The target was a DUF3883 domain-containing protein from Allomuricauda. The site lay mainly on a strand near its N terminus and on the loop and helix that followed, with contributions from another helix and from a loop and strand later in the chain.

Target sequence: MKTIDFILTTDQFEHLEKAYPKKGNNADIGKKAVQIAKYYFNSIYENPKFEYNIDGVDLIVYSPNDRLEYEVKGTEDSGVAFHKLKVSSTNVHNKLVNGLTLLRICSIGNHTVQLHFMQYGEDFLLEPEARWTVKRVNAR

Starting binder, 64 residues: QQVLSAEEAAELRRNAQAVLRQLRQEAARESGADSERRRELRRALIEAIQKLFRKYGLPFSPEQ

Predicted complex (target, then binder):
Amino acid sequence: MKTIDFILTTDQFEHLEKAYPKKGNNADIGKKAVQIAKYYFNSIYENPKFEYNIDGVDLIVYSPNDRLEYEVKGTEDSGVAFHKLKVSSTNVHNKLVNGLTLLRICSIGNHTVQLHFMQYGEDFLLEPEARWTVKRVNAR
Amino acid sequence: QQVLSAEEAAELRRNAQAVLRQLRQEAARESGADSERRRELRRALIEAIQKLFRKYGLPFSPEQ
Repeated sequence: MKTIDFILTTDQFEHLEKAYPKKGNNADIGKKAVQIAKYYFNSIYENPKFEYNIDGVDLIVYSPNDRLEYEVKGTEDSGVAFHKLKVSSTNVHNKLVNGLTLLRICSIGNHTVQLHFMQYGEDFLLEPEARWTVKRVNAR
Repeated sequence: QQVLSAEEAAELRRNAQAVLRQLRQEAARESGADSERRRELRRALIEAIQKLFRKYGLPFSPEQ
């Protein structure tokens, strides 16, 4: 697994806290993670371009030489916290199994964060999680 | 102590240098309304960088 430590500027840190205030909401953590990823790619590529939420891919990064795709998952934990990582759709599951990179961003809320670039089979596996859906009884 | 490759260490050092430059420029331009909070953020950032460099056994100087 490739792991990158990334240092946010004071402006970047303050922007994240003001735009996505901590309310214990998972949506805010996910938005912070995507924004942190953009800060990182802007730091290593000249004039990168971004697309979002296309055909089940959270983030697409265009650099001069590459088109990179990511499923982006954020956490306040300092480690990967595998037990908190869930995949909610079959489409995303199939993309990950077929090589979509899982970008895990850790230590959100701190000045230094970690970006883990993870590949199915090398760095993680996916296991089905059983649950029961309550369905209405049909007349049939 | 984890060991970074030369490329990884250089990338981290460039990132830290860019952040410290911005921090010094900010300190020189400090304004009234959020000054104390901004000073605390800058201190916390320096401490976080020092801790990160210590984790990898890298020398740290605020002038770099």

On the target, the strand ran from K2 to I7, the loop held L8 and T9, and the helix presented T10, D11, F13 and E14. Y40, S43, I44, H111 and T112 completed the site, which the binder faced with two helices. All structures and binding outcomes here came from computational prediction, not from measurement. Each mutant was made from the best design at that point, called the parent, and compared with it.

The first mutant combined L41M and L52H in the binder's second helix. L41 had packed on target T10, and L52 on target D5, I7 and T112. When both were applied, predicted binding went down sharply, and the starting design stayed the parent. The mutant could not be placed on the target with confidence. A polar ring may have fitted poorly in leucine's place, although the methionine could also have contributed.

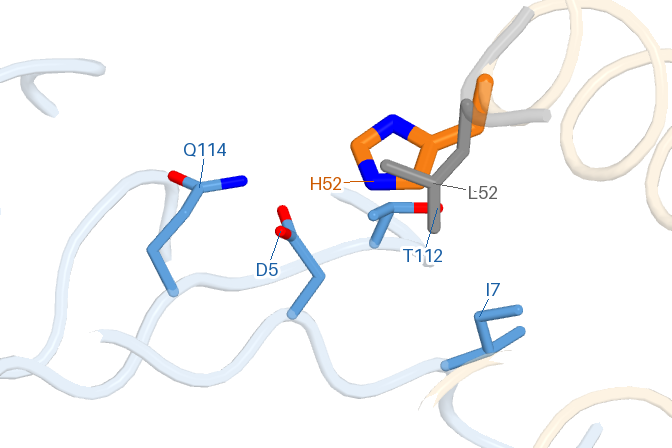
L52H beside target D5, I7, T112 and Q114, with the old side chain in gray, the new one in orange and target residues in blue. Here and below, any dashes link polar atoms that lie close in one sampled model; the discussion ignores those that don't recur across predictions.

L45Q and K55P also fell in the second helix, where L45 lay against target T9 and H111 and K55 only grazed target D5. The pair seemed to hurt predicted binding badly and was dropped. No reliable complex emerged. Glutamine made a nonpolar contact position polar, and proline lacks the backbone NH that a helix needs, so either was a plausible cause.

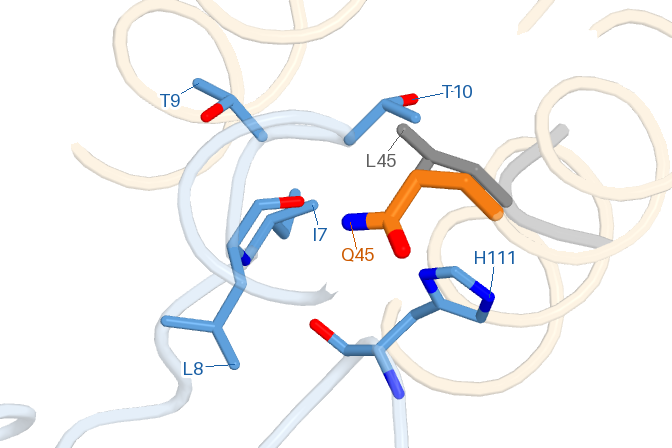
L45Q, overlaid on the parent's pose, near target T9, T10 and H111.

R38Y was paired with L52T. R38 had formed salt bridges with target D11 and E14, while L52 covered target D5, I7 and T112. Once these were made, the predicted interaction was preserved at about the parent's level, and the parent was retained. Y38 found no lasting partner. T52 left target I7 but still packed on D5 and T112 and hydrogen-bonded to the latter, and binder K55 gained a salt bridge to target D5. Binder E11 lost its hydrogen bond to target Y40, and binder L45 its contact with target T9. The new polar contacts may have offset the losses.

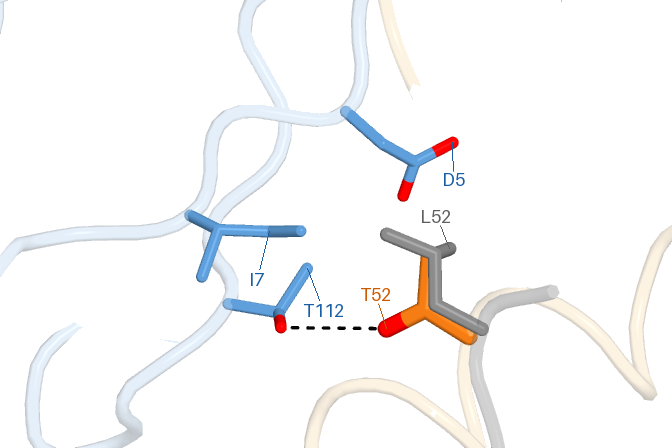
L52T with target D5, I7 and T112.

V19F and L45V changed one residue in each helix. V19, in the first, had rested on target I7 and T9, and L45 on target T9 and H111. The modelled interface was far worse than the parent's, and neither was kept. The binder had no dependable position on the target. Phenylalanine may have crowded the strand, while valine, shorter than leucine and less suited to a helix, may have left a gap.

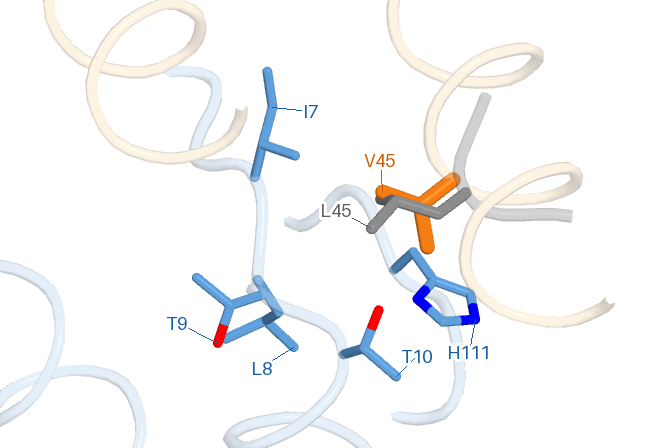
L45V near target T9, T10 and H111.

L41R and R42L exchanged neighbouring side chains. L41 had packed on target T10, which R42 only brushed. Swapped into the parent, they severely impaired predicted binding and were discarded. R41 lay against target E14 and formed a salt bridge with it, while L42 made no stable contact. Binder R38 lost its bridges to target D11 and E14, and binder L45 came off target T9. The new arginine may simply have competed with R38, at the cost of nonpolar packing.

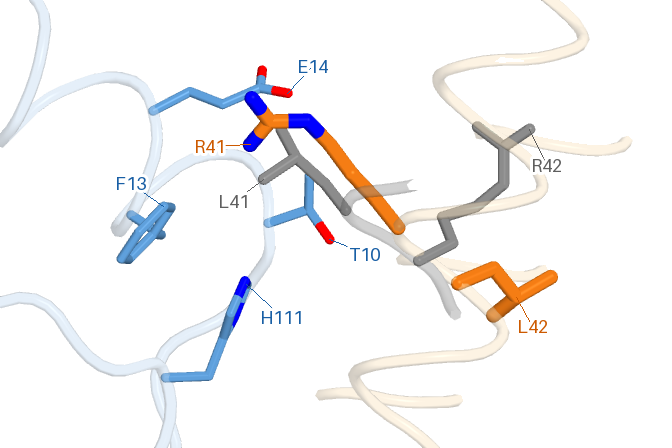
L41R and R42L with target T10, F13, E14 and H111.

N15L and V19N both lay in the first helix. N15 had packed on target F6 and I7 and hydrogen-bonded to the I7 backbone, and V19 had touched target I7 and T9. Due to these substitutions, the predicted interaction was undermined, so the parent stood. L15 kept only target F6, while N19 packed on target T9 and hydrogen-bonded to its backbone. Binder E11 and L45 also lost target Y40 and T9, respectively. Neither new residue held target I7, which suggested that the bond to T9 was a poor substitute.

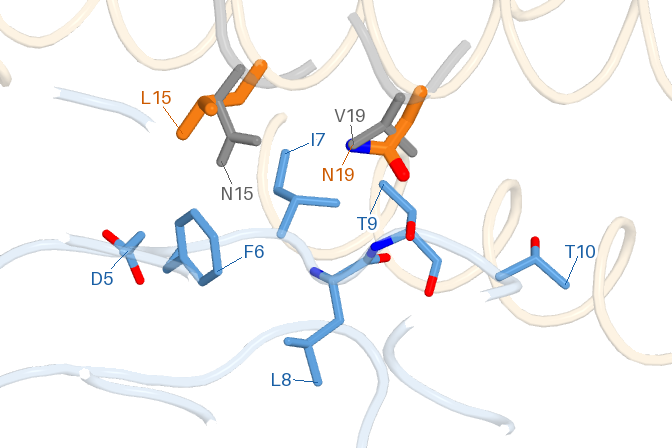
N15L and V19N along target F6, I7, L8 and T9.

N15F, Q22L and A44H came together. N15 had held target F6 and I7, whereas Q22 and A44 were only marginally in contact with target T9 and H111, respectively. With all three applied, expected binding fell steeply, and the mutant was set aside. Its placement was uncertain. Phenylalanine, like leucine, cannot hydrogen-bond to the target backbone through its side chain, a likely cost, though the other substitutions could have added to it.

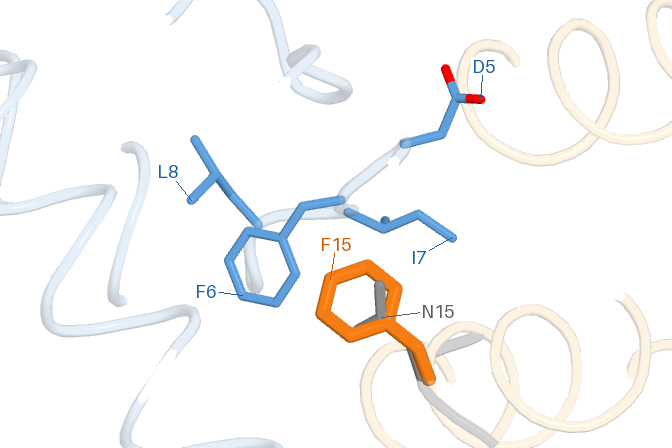
N15F, overlaid on the parent's pose, beside target D5, F6, I7 and L8.

N15Q and L45Y enlarged the residues that had met target F6 and I7 and target T9 and H111, respectively. This combination appeared very harmful to predicted binding and was not adopted. No convincing bound arrangement was found. Glutamine kept the amide but may have held it too far out for the backbone hydrogen bond, and tyrosine may have been too bulky.

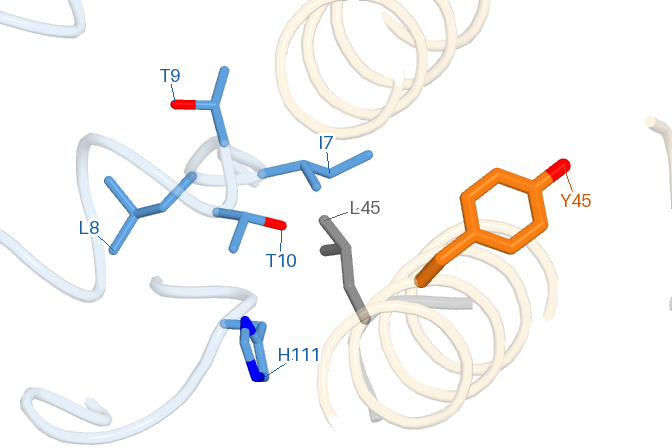
L45Y, overlaid on the parent's pose, near target T9, T10 and H111.

E8Q, R38K and Y56W were each chemically conservative. E8 had skimmed target T3, R38 had paired with target D11 and E14, and Y56 had both packed on and hydrogen-bonded to target D5. Once they were made, the computed interaction was greatly weakened, and the parent was unchanged. The complex could not be modelled with confidence. Since an earlier mutant had tolerated losing R38, suspicion fell on tryptophan, which is larger than tyrosine and lacks its hydroxyl, but it was not tested alone.

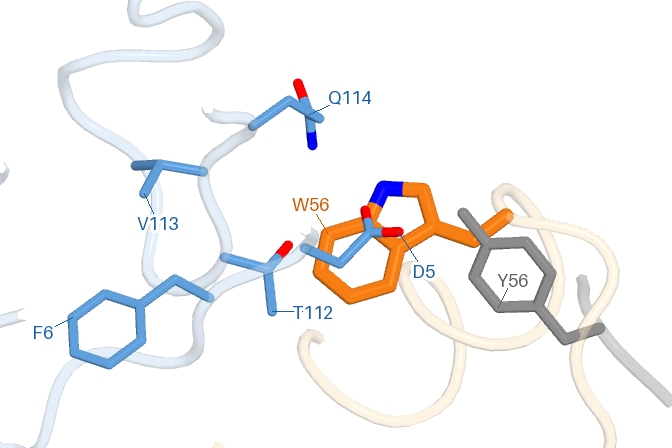
Y56W, overlaid on the parent's pose, near target D5, T112 and Q114.

L45V, L52K and K55R all sat in the second helix. L45 had contacted target T9 and H111, L52 had contacted target D5, I7 and T112, and K55 had just reached target D5. The predicted interface was much poorer than the parent's, and the set was dropped. There was no trustworthy pose to inspect. Lysine might have paired with target D5 but would also have brought charge next to I7, and L45V had already appeared in another heavy loss.

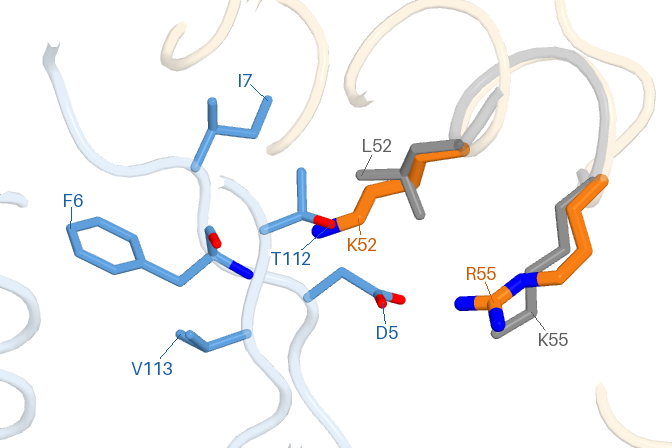
L52K and K55R, overlaid on the parent's pose, near target D5, I7 and T112.

E11R was combined with L52Y. Binder E11 had hydrogen-bonded to target Y40, and L52 had sat on target D5, I7 and T112. Introduced into the parent, they strongly impaired modelled binding and were not carried forward. R11 packed on target I4 but approached the like charge of target K2. Y52 kept leucine's contacts and added hydrogen bonds to target D5 and Q114. Repulsion at position 11 was a possible cause, as the contacts of Y52 showed no obvious fault.

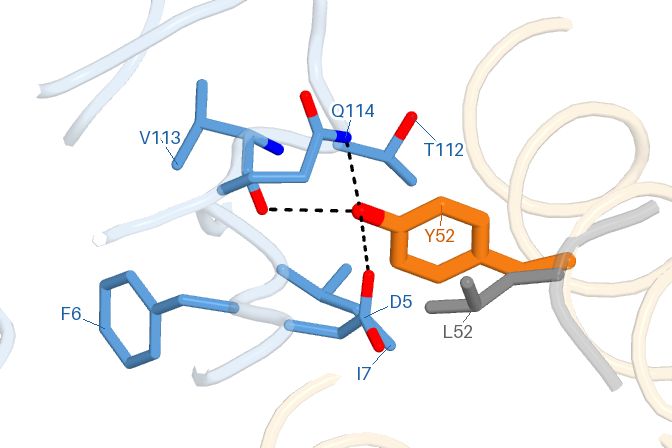
L52Y with target D5, I7, T112 and Q114.

S5P and E11F came next. S5, in the binder's N-terminal loop, had no regular partner, and E11 had its hydrogen bond to target Y40. Owing to this pair, the predicted interaction was reinforced, and the mutant became the parent. P5 stayed clear of the target, but F11 packed on target I4, F6, Y40 and I44. An aromatic ring probably suited this hydrophobic patch better than a carboxylate did, although an indirect effect of the proline could not be excluded.

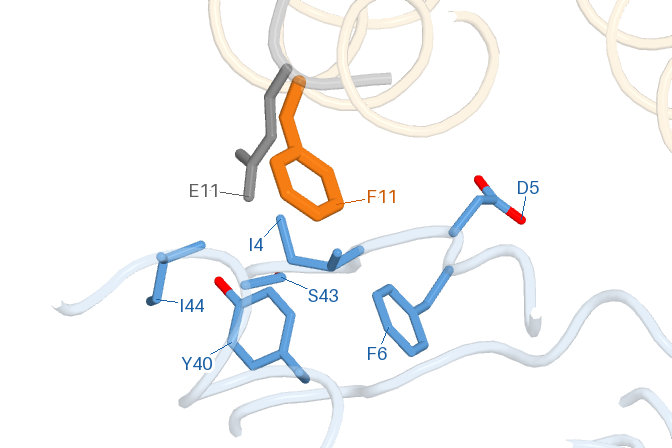
E11F among target I4, F6, Y40 and I44.

V3Y and E8Q were made on that new parent. V3, in the loop, had no persistent target contact, and E8 lightly touched target K2, T3 and I4. When they were applied, predicted binding went up, and both were carried forward. Y3 had no persistent contact either, and Q8 touched the same residues just as lightly, so the contacts did not explain the gain. E8Q was evidently tolerable, at least in this background.

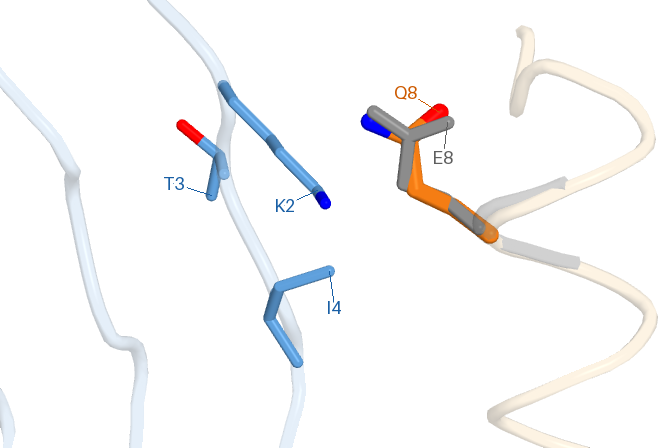
E8Q beside target K2, T3 and I4.

Q8Y and L23N lay toward opposite ends of the first helix. Q8 had grazed target K2, T3 and I4, and L23 had packed on target T10. They seemed to hurt predicted binding greatly, and the parent was kept. The binder shifted, with Y8 packing on target F6 and S43 and hydrogen-bonding to the target I7 backbone, while N23 held nothing steadily. Binder Q1 made backbone hydrogen bonds with target M1 and T3, and binder Q2 packed on that T3. However, binder F11 lost target I4, F6 and Y40, suggesting that the tyrosine had displaced it from its patch.

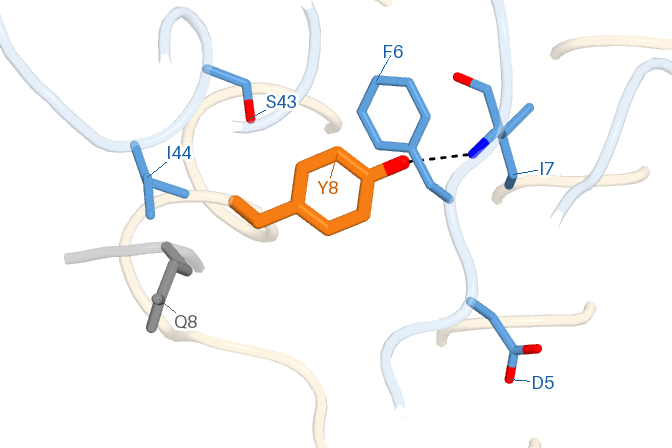
Q8Y near target F6, I7 and S43, with the old binder overlaid on the new pose.

Q1H, L23A and L45M spanned the loop and both helices. Q1 had no stable partner, L23 lay on target T10, and L45 lay on target T9 and H111. Once these were made, the predicted interaction was strengthened, and this mutant became the parent. Neither H1 nor A23 contacted the target consistently. M45 packed on target T10 and H111, and binder A44 now packed on H111 too. Flexible, nonpolar methionine may have taken over the T10 contact and let the helix settle closer, though its share of the gain was not isolated.

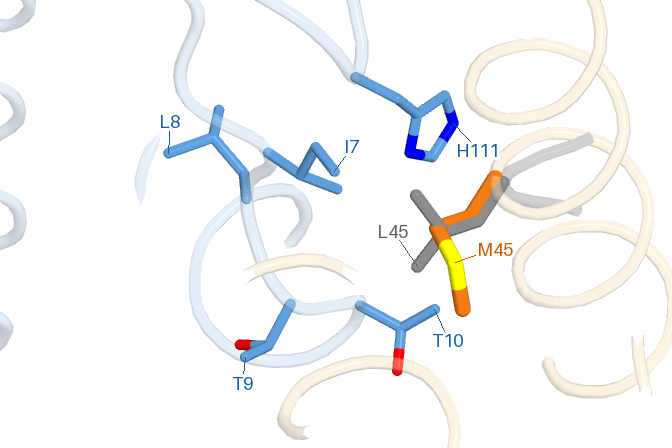
L45M with target T9, T10 and H111.

I49V and L52Y lay about a turn apart. In this parent, I49 packed on target I7, and L52 on target D5 and T112. The computed interface was far worse than the parent's, and both were discarded. V49 and Y52 kept those partners, and Y52 hydrogen-bonded to target Q114. Further along, binder R38 lost a hydrogen bond to target T10 and binder M45 lost its packing there. With L52Y now in two large losses, the ring may have been levering the helix out of place, though the smaller valine could also have mattered.

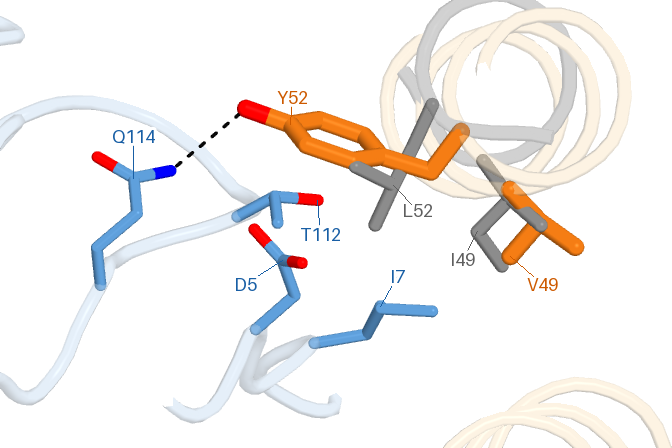
L52Y and I49V with target D5, I7, T112 and Q114.

L12D, A44K and I49Q replaced nonpolar residues with charged or polar ones. L12 and I49 had met target I7 from the two helices, and A44 had packed on target H111. Swapped into the parent, they drastically impaired expected binding and were rejected. No credible pose remained. The likely costs were polar groups against the hydrophobic target I7 and a long lysine where alanine had fitted.

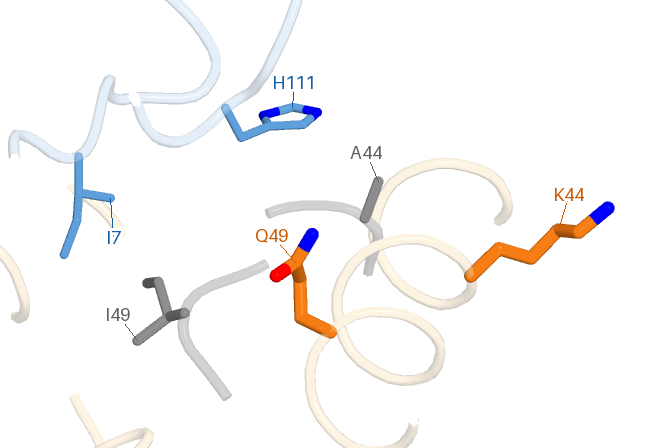
I49Q and A44K, overlaid on the parent's pose, near target I7 and H111.

Q8A, L12N and A16V were all in the first helix. Q8 had brushed target K2, T3 and I4, L12 had packed on target I7, and A16 had sat at the fringe of that I7. Due to these substitutions, the predicted interaction was badly undermined, and the parent stayed. The binder's position could not be assigned confidently. Position 12 had again been made polar, which plausibly spoiled the packing, and valine may have added crowding.

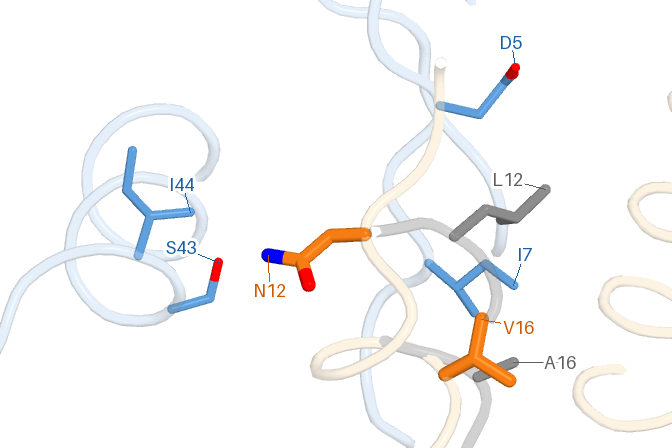
L12N and A16V near target D5, I7, S43 and I44.

The best design overall carried Q1H, V3Y, S5P, E8Q, E11F, L23A and L45M. Its interface was modelled with confidence, and its predicted binding was far better than that of the starting design.

Final binder sequence: HQYLPAEQAAFLRRNAQAVLRQARQEAARESGADSERRRELRRAMIEAIQKLFRKYGLPFSPEQ

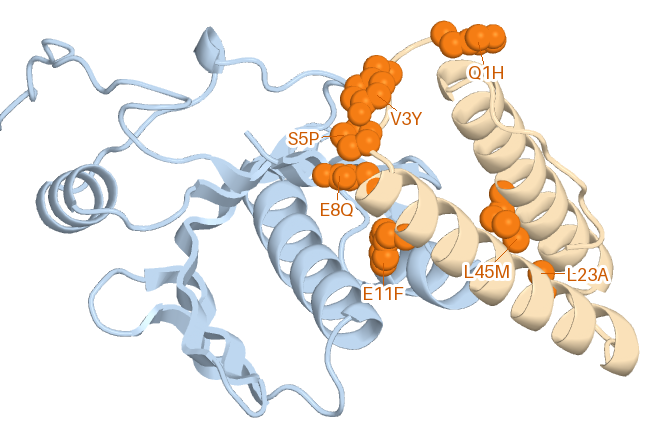
The final complex, with the target in pale blue, the binder in pale orange and side chains that differ from the start as orange spheres.

Because substitutions always came in groups, the preferences at single positions were inferences. The predictions favored a hydrophobic core, with an aromatic ring at binder position 11 on target I4, F6, Y40 and I44, and aliphatic binder L12, V19 and I49 around target I7. At binder position 15 they favored asparagine, whose short amide reached the target I7 backbone.

Along the binder's second helix, they favored L41 on target F13, a small A44 on target H111, a flexible nonpolar M45 on target T10 and H111, leucine or possibly threonine at position 52 by target D5 and T112, and Y56 hydrogen-bonded to target D5. Binder R37 and R38 supplied positive charge to the acidic patch of target D11 and E14, although R38 could be replaced in one mutant with little predicted change.

The predictions disfavored mutants with polar residues at binder positions 12, 19 or 49, bulky rings at 8, 15, 19, 45 or 52, valine or glutamine at 45, tryptophan at 56, proline within the second helix, or positive charge near target K2. Extra hydrogen bonds and salt bridges did not improve predicted binding when existing packing was lost along with them.